# A nanobody on the loops and strands of an NlpC/P60 domain

The surface this nanobody covers is a patchwork of two loops, parts of several strands and a short stretch of helix, with acidic side chains lying close to hydrophobic ones. It belongs to an NlpC/P60 domain-containing protein.

The target sequence: MDHYYVVPARMRHDGDRNPPPGALLYWRIPGQRAGHVSIYLGDGLIASNDILAKGRIDIVPADLIEKKWGARYVGWTVPYFPHAVR

The starting nanobody (VHH): DVQLVESGGGLVQPGGSLRLSCAASGDVSSIYSMGWYRQAPGKQRELVATIYSSGMLRYADSVKGRFTISRDNAKNTVYLQMNSLRPEDTAVYYCNAKTLETVVITASYWGQGTLVTVSS

Co-folded model of the target and the binder:
């Protein structure tokens, strides 16, 4: 399920790399049907699940998710709770 | 160490455009961010724009919509396209690069500055 597209189109910021801190960043990972969501902390940093250890949230540079997983950035939204279902 | 070479400053009329360049050399693989700060006489140095290694951007509110930062990774060069220039944009513009290891800034490097004057 691609949670980014569940968010109304007017609230999506496709490909925009100027998100505010607190935004949700959405990523597509090659070979995976589900996308990945991280929290932007500002200054190029994200909070991400499973990036350094499975089942753990870590703060890392956003380009680590791209380098380690080959992730492609999709866009950002403000926090939107309905996407929490899967 | 990282060395930064700036260019592109000058005199321009209000409403005009300038493009600043900053080429990085040395230990460029550790660069986490590159960006521009500016300082007008009697004022504190302020952030203008930053591009992070991920491609994420940050702009000062005063320049959003008028200035665009971009990067050429092959040349290790960042650009600041400044459009719709106003007299209040007059300042010395400094290139900055920061290196990072994990989430710790390991060093910050500055260029020598390039003067931008916006005047009729």
């Amino acid at each position: 399920m691609d949670h980014y597209y569940v968010v109304p189109a007017r609230m999506r910021h496709d490909g925009d790399r100027n998100p505010p801190p607190g935004a949700l960043l959405y990523w597509r990972i090659p070979g995976q049907r589900a996308g990945h969501v991280s929290i932007y902390l500002g200054d190029g940093l994200i909070a991400s699940n499973d990036i350094l250890a499975k089942g753990r949230i870590d703060i890392v540079p956003a380009d680590l998710i791209e380098k380690k997983w080959g992730a492609r950035y999709v866009g950002w939204t403000v926090p939107y709770f309905p996407h929490a279902v899967r | 160490d990282v060395q930064l070479v700036e260019s592109g400053g000058g005199l321009v009329q209000p409403g005009g455009s300038l493009r600043l360049s900053c080429a990085a050399s040395g230990d460029v693989s550790s660069i986490y961010s590159m960006g521009w700060y500016r300082q007008a006489p009697g004022k504190q140095r302020e952030l203008v724009a930053t591009i992070y290694s991920s491609g994420m951007l940050r702009y000062a509110d005063s320049v959003k919509g008028r200035f665009t930062i971009s990067r050429d990774n092959a040349k290790n060069t960042v650009y600041l396209q400044m459009n719709s220039l106003r007299p209040e944009d007059t300042a010395v513009y400094y290139c900055n690069a920061k290196t990072l290891e994990t989430v710790v800034i390991t060093a910050s490097y500055w260029g020598q500055g390039t003067l931008v004057t916006v005047s009729s």

Residues are numbered sequentially along each chain, without an antibody numbering scheme. All structures and binding effects here come from prediction, and none has been measured. Each variant is built on the best design so far, the incumbent, and compared with it. Mutations are always in the binder.

## CDR2 and the target's aspartates

In the S53H variant, predicted recognition of the target is poorer than in the incumbent. The binder's S53, in CDR2, hydrogen bonds to D63 on the target's helix. The variant cannot be placed reliably, so its contacts are unknown, but a histidine ring may be too bulky for a spot that suits a small hydroxyl.

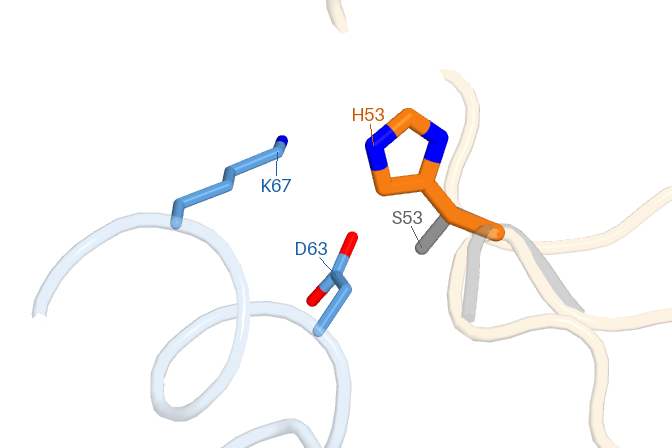
S53H, laid onto the earlier pose near target D63 and K67, with the old side chain gray, the new one orange and target residues blue. These views use one predicted model apiece and draw its polar contacts as dashes; only those that persist from model to model count as bonds in the text.

Versus the incumbent, Y52R is predicted to be the weaker binder. Y52 hydrogen bonds to the target's D43 and rests against the D43–G44 loop. Arginine looks like a natural partner for aspartate, yet no dependable complex emerges. Perhaps the flat ring matters more than an opposite charge.

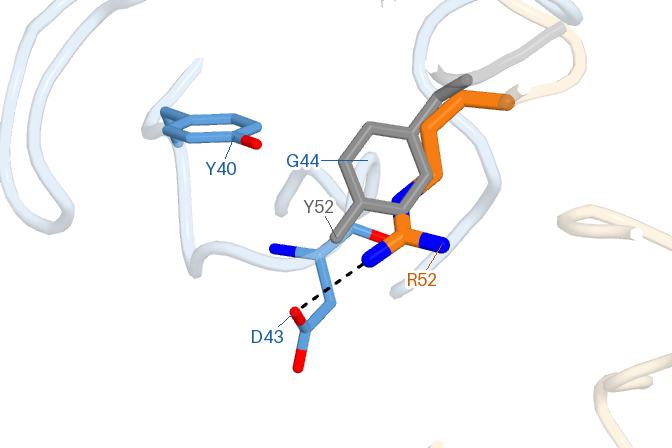
Y52R beside target Y40, D43 and G44.

The M56H variant's modelled engagement with the target likely fades. M56 reaches from CDR2 into a largely hydrophobic patch formed by target R17, P19, Y40 and Y73. Histidine's placement is uncertain, and its polar ring may be poorly suited to those surroundings.

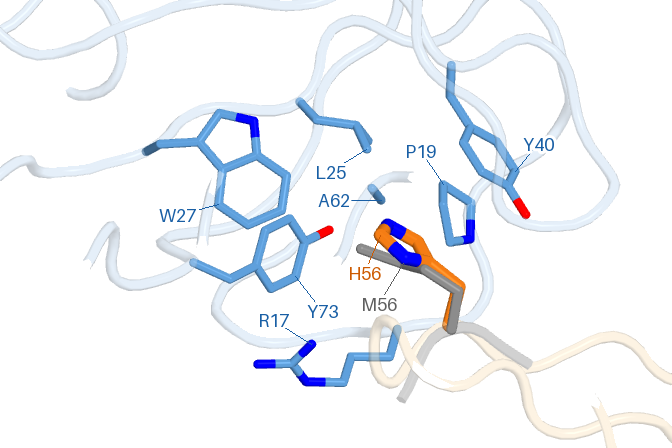
M56H, overlaid on the earlier pose among target R17, P19, L25, W27, Y40, A62 and Y73.

Y52H/L57Q is a predicted setback. It replaces the tyrosine on the D43–G44 loop and also L57, which leans on target R17 and N18 and makes a backbone-to-backbone hydrogen bond with R17. Both mutations reduce nonpolar surface, but with no trustworthy structure and two changes at once, neither can be singled out.

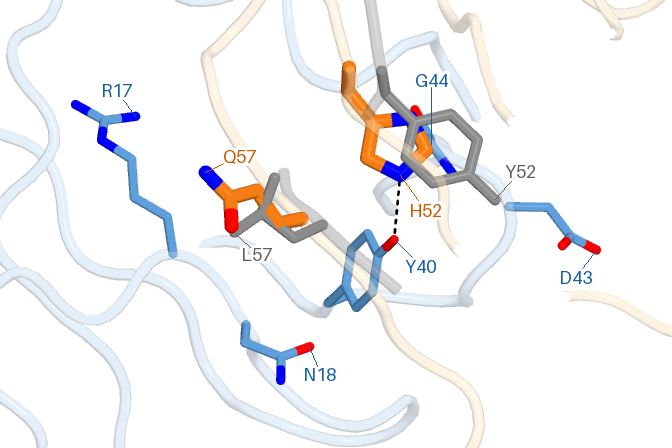
Y52H/L57Q with target R17, N18, Y40, D43 and G44.

R58K is expected to destabilize the complex. The binder's R58 forms a salt bridge with target D43. Lysine keeps the charge, but the model no longer settles on a binding arrangement. Arginine's longer reach and broader hydrogen-bonding head may fit this spot better.

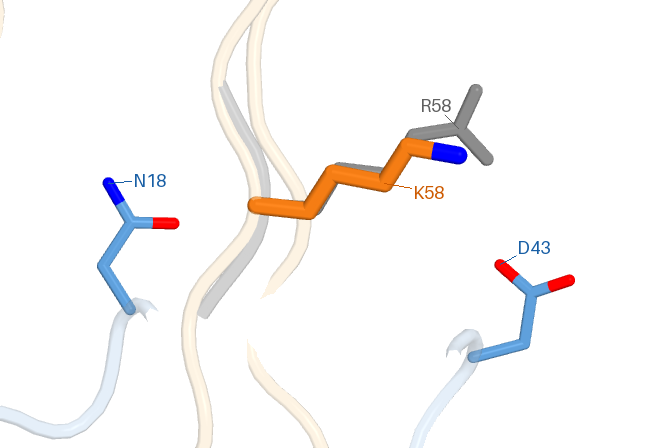
R58K, laid onto the earlier pose near target N18 and D43.

With M56L, computed recognition falls below the incumbent's. Leucine is hydrophobic like methionine, yet it yields no reliable picture of the contacts with target R17, P19, Y40 and Y73. Being greasy is apparently not enough, and this shorter, branched side chain may fill the patch poorly.

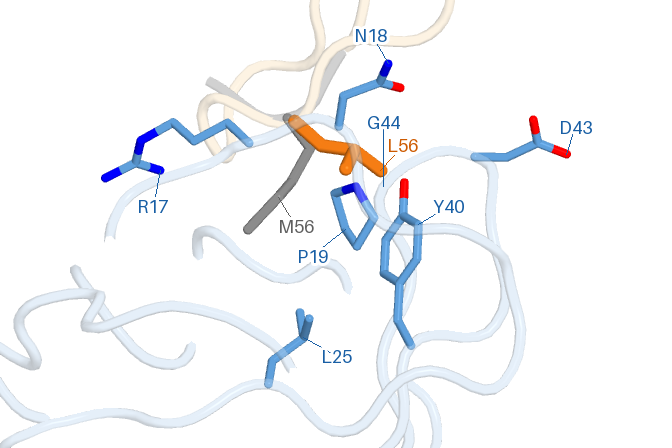
M56L, overlaid on the earlier pose near target R17, P19, L25 and Y40.

## CDR1 and the D43–G44 loop

Against the incumbent, Y32H/M56F probably binds more weakly, according to the prediction. Y32, in CDR1, hydrogen bonds to the backbone of target D43 and G44 and lies against G44 and P61. Histidine shortens that reach, while phenylalanine puts a ring in methionine's patch. The complex is too uncertain to separate their effects.

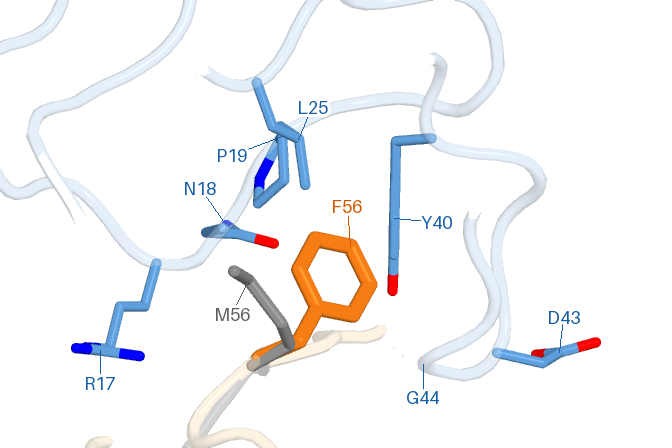
M56F from Y32H/M56F, laid onto the earlier pose near target R17, P19, L25 and Y40.

The Y32M/R58N variant's predicted engagement likely weakens. Methionine lacks the tyrosine's hydroxyl, and neutral asparagine cannot replace arginine's salt bridge. Two polar links to the target's D43–G44 loop are thus at stake together, and either could explain why no clear binding mode appears.

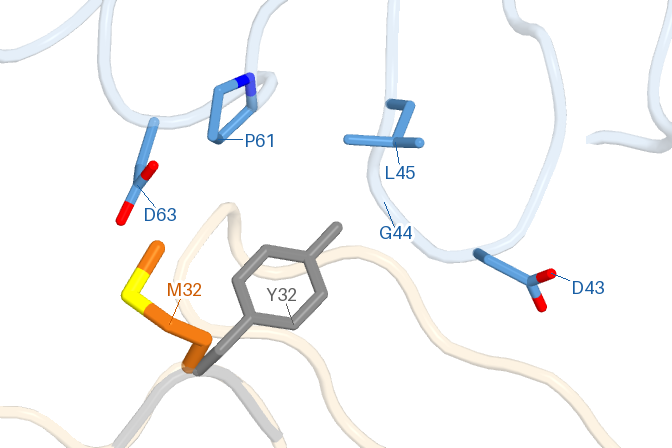
Y32M from Y32M/R58N, overlaid on the earlier pose near target D43, G44, L45 and P61.

Y32L/Y59Q comes out as a computed setback, with its position on the target unresolved. Leucine offers no side-chain hydrogen bond to the target's loop. Y59, by CDR2, only grazes target N18, so the loss of Y32 is the more natural suspect, though this pair cannot prove it.

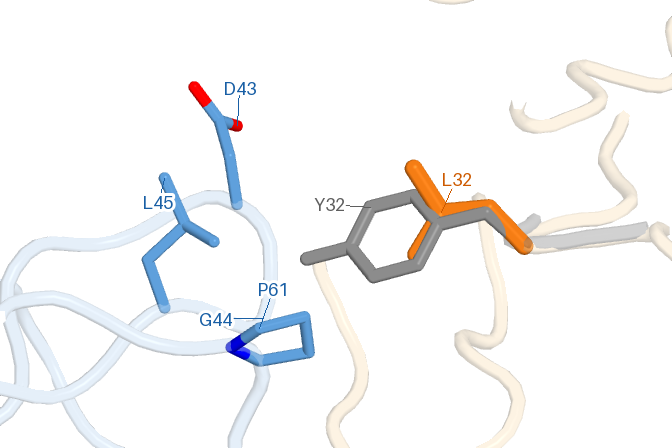
Y32L from Y32L/Y59Q, laid onto the earlier pose near target D43, G44, L45 and P61.

The modelled outcome of Y32Q/T102I is a less stable complex. Glutamine can hydrogen bond, but has no ring to lay against target G44 and P61. T102, in CDR3, only brushes P61, and isoleucine adds bulk there. Either change could be responsible, and there is no dependable structure to consult.

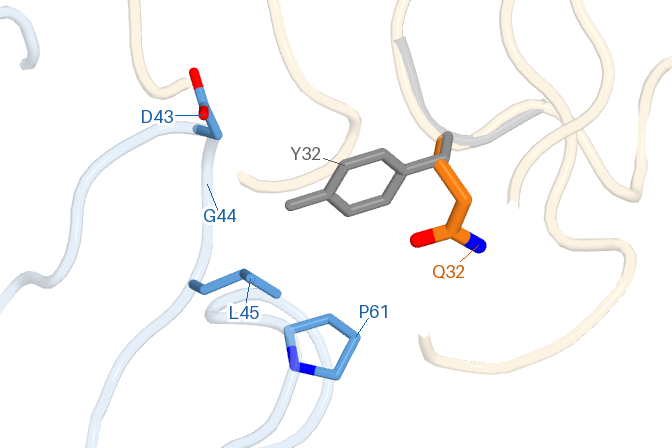
Y32Q from Y32Q/T102I, overlaid on the earlier pose near target D43, G44, L45 and P61.

## The P19 patch, the helix and the CDR3 edge

In the Y52F/M56F variant, predicted recognition improves over the incumbent. F52 gives up the hydrogen bond to target D43 but still covers D43 and G44. F56 keeps methionine's contacts with R17, P19, Y40 and Y73 and adds L25 and A62.

A large nonpolar ring plausibly fills this patch better than methionine, leucine or histidine, although the credit belongs to the pair. The earlier Y32H/M56F result may then reflect the loss of Y32. Both phenylalanines carry forward in the new incumbent.

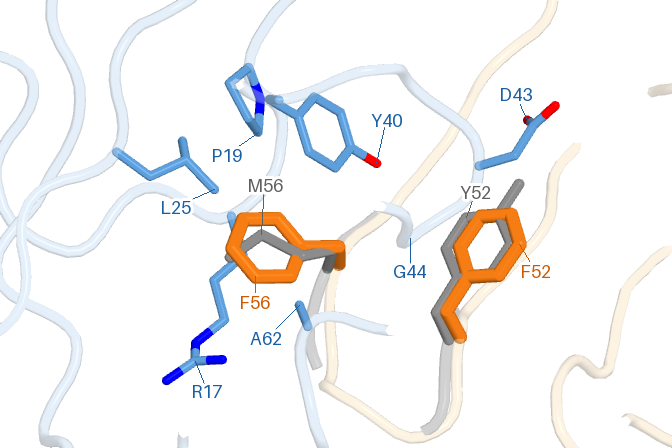
Y52F/M56F with target R17, P19, L25, Y40, D43, G44 and A62.

Versus this incumbent, S54D is predicted to be a much weaker binder. S54 sits against target A62 and D63, and its backbone hydrogen bonds to R17. The variant finds no convincing placement. Aspartate would bring negative charge close to target D63 and E66, so repulsion and crowding are both plausible.

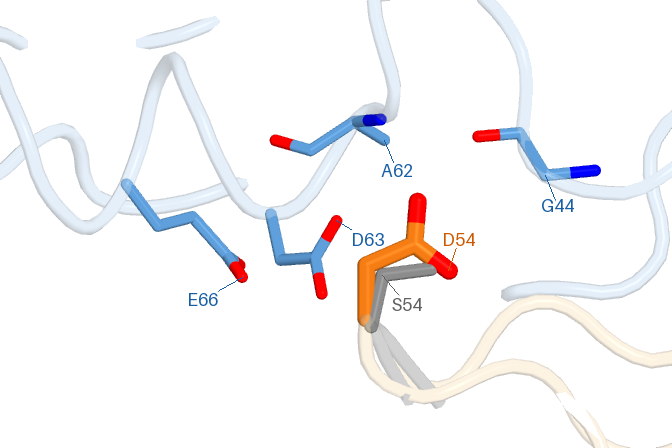
S54D, laid onto the earlier pose near target G44, A62, D63 and E66.

The T102G variant's modelled engagement likely intensifies, and by a large margin. Both threonine and glycine make only glancing contact with target P61, so the contacts do not explain the gain. Glycine might let CDR3 adopt a more comfortable shape, but that is conjecture. T102G joins the two phenylalanines in the incumbent.

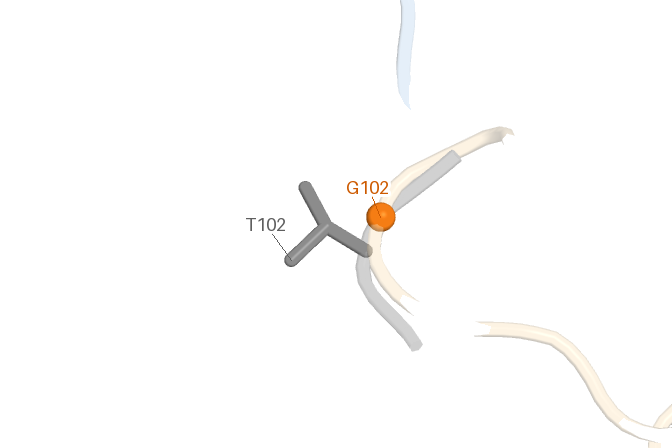
T102G, with no target residue close enough to be drawn.

S53A/F56D is a large predicted setback. Alanine removes the hydroxyl that bonds to target D63. Aspartate puts a charge where the incumbent's F56 contacts target R17, P19, L25, Y40, A62, Y73 and now also W27. Burying that charge would probably be costly, but the complex is poorly defined and the two effects remain entangled.

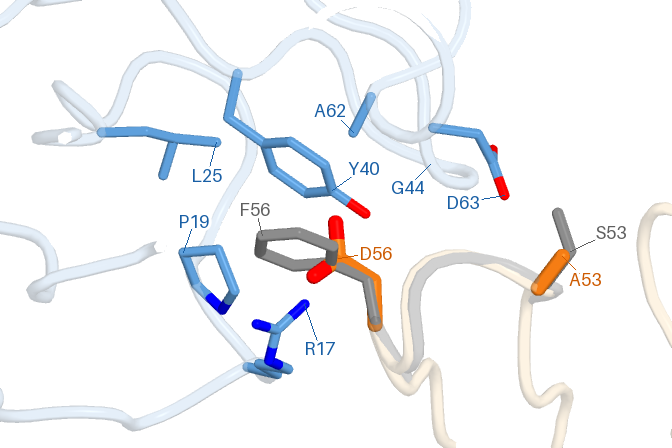
S53A/F56D, overlaid on the earlier pose near target R17, P19, L25, Y40, A62 and D63.

## The R17 and D43 loops

L57H is expected to leave the stability of the complex about unchanged. In the incumbent, L57 touches target N18 and pairs backbones with R17. Histidine keeps both interactions, rests against R17 too, and adds a hydrogen bond to its backbone. Meanwhile, the binder's R58 loses its salt bridge with D43. Gains and losses may cancel, and the incumbent keeps leucine.

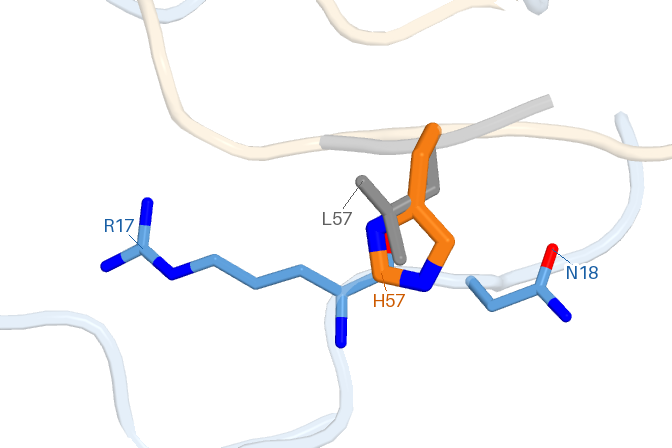
L57H beside target R17 and N18.

In the F52D/L100I variant, computed recognition is far poorer than in the incumbent. Aspartate replaces the ring covering target D43 and G44 and would face another negative charge. L100, in CDR3, is only just in contact with P61. Position 52 is the likelier cause, though this is an inference from a double mutant with no reliable placement.

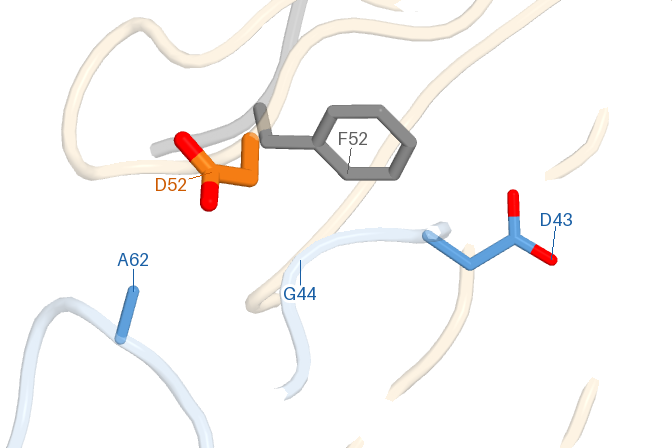
F52D from F52D/L100I, beside target D43, G44 and A62.

Compared with the incumbent, F52I is predicted to bind far more weakly. Isoleucine still contacts target D43 and G44, and the binder's S54 gains a hydrogen bond to D63. However, F56 loses contact with target Y40, R58 loses its salt bridge, and V103 in CDR3 parts from target I59. The flat ring at 52 seems to help seat the rest of the interface in a way that a branched side chain cannot.

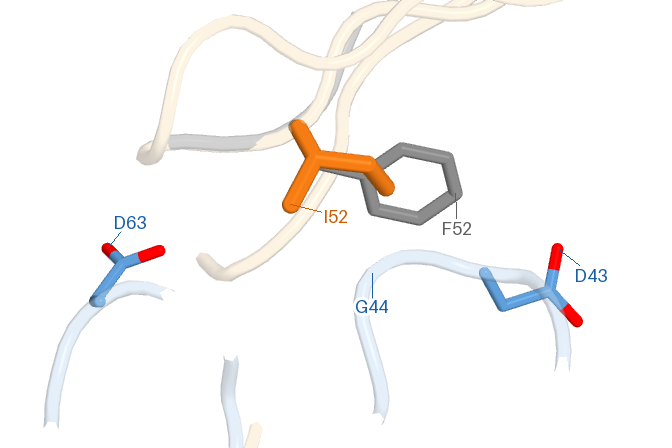
F52I beside target D43, G44 and D63.

The Y32F/F56N variant's predicted engagement likely fades sharply. Phenylalanine keeps the ring at 32 but lacks the hydroxyl to bond with the target's D43–G44 backbone. Asparagine puts a small polar group into the patch around P19, L25 and W27. No credible pose results, and either mutation could contribute.

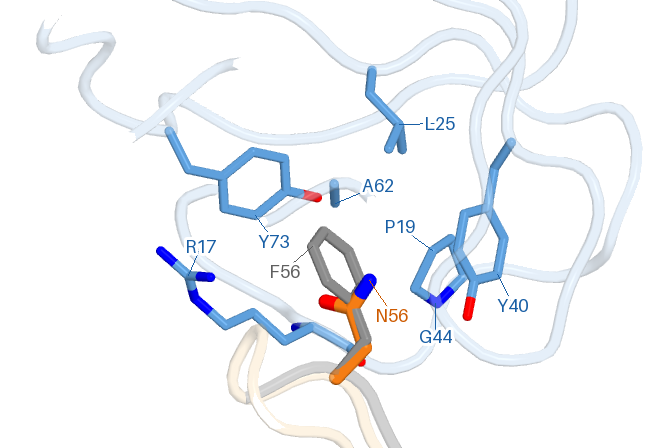
F56N from Y32F/F56N, laid onto the earlier pose near target R17, P19, L25, Y40, A62 and Y73.

## What this surface asks of a binder

The best design overall is Y52F/M56F/T102G. It is predicted to bind far better than the starting nanobody, and its interface is modelled with confidence.

Its sequence: DVQLVESGGGLVQPGGSLRLSCAASGDVSSIYSMGWYRQAPGKQRELVATIFSSGFLRYADSVKGRFTISRDNAKNTVYLQMNSLRPEDTAVYYCNAKTLEGVVITASYWGQGTLVTVSS

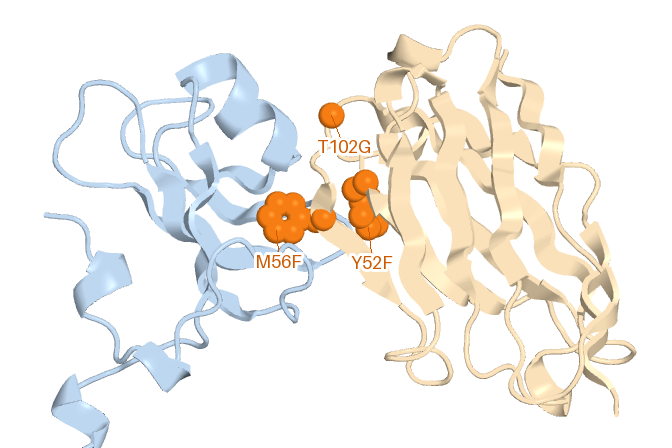
The whole final complex, with the target pale blue, the binder pale orange and the side chains that differ from the start as orange spheres.

CDR2 carries most of the interface. The predictions favor phenylalanine at 56, spanning target R17, P19, L25, W27, Y40, A62 and Y73, together with a flat aromatic ring at 52 over D43 and G44. That ring can do without a hydroxyl. Small, neutral serines at 53 and 54 suit the helix around D63.

Position 57 pairs its backbone with target R17 and accepts leucine or histidine. Arginine is preferred to lysine at 58, although L57H suggests that losing its salt bridge can be offset. Tyrosine is the safest choice at 32, where it bonds to the D43–G44 backbone, with the caveat that it is never mutated alone. In CDR3, V103 rests on target L45 and I59, and the predictions strongly favor glycine over threonine at 102, for reasons the contacts do not reveal.

The predictions argue against acidic residues near the target's aspartates, histidine at 53, arginine or isoleucine at 52, and polar or short branched side chains at 56.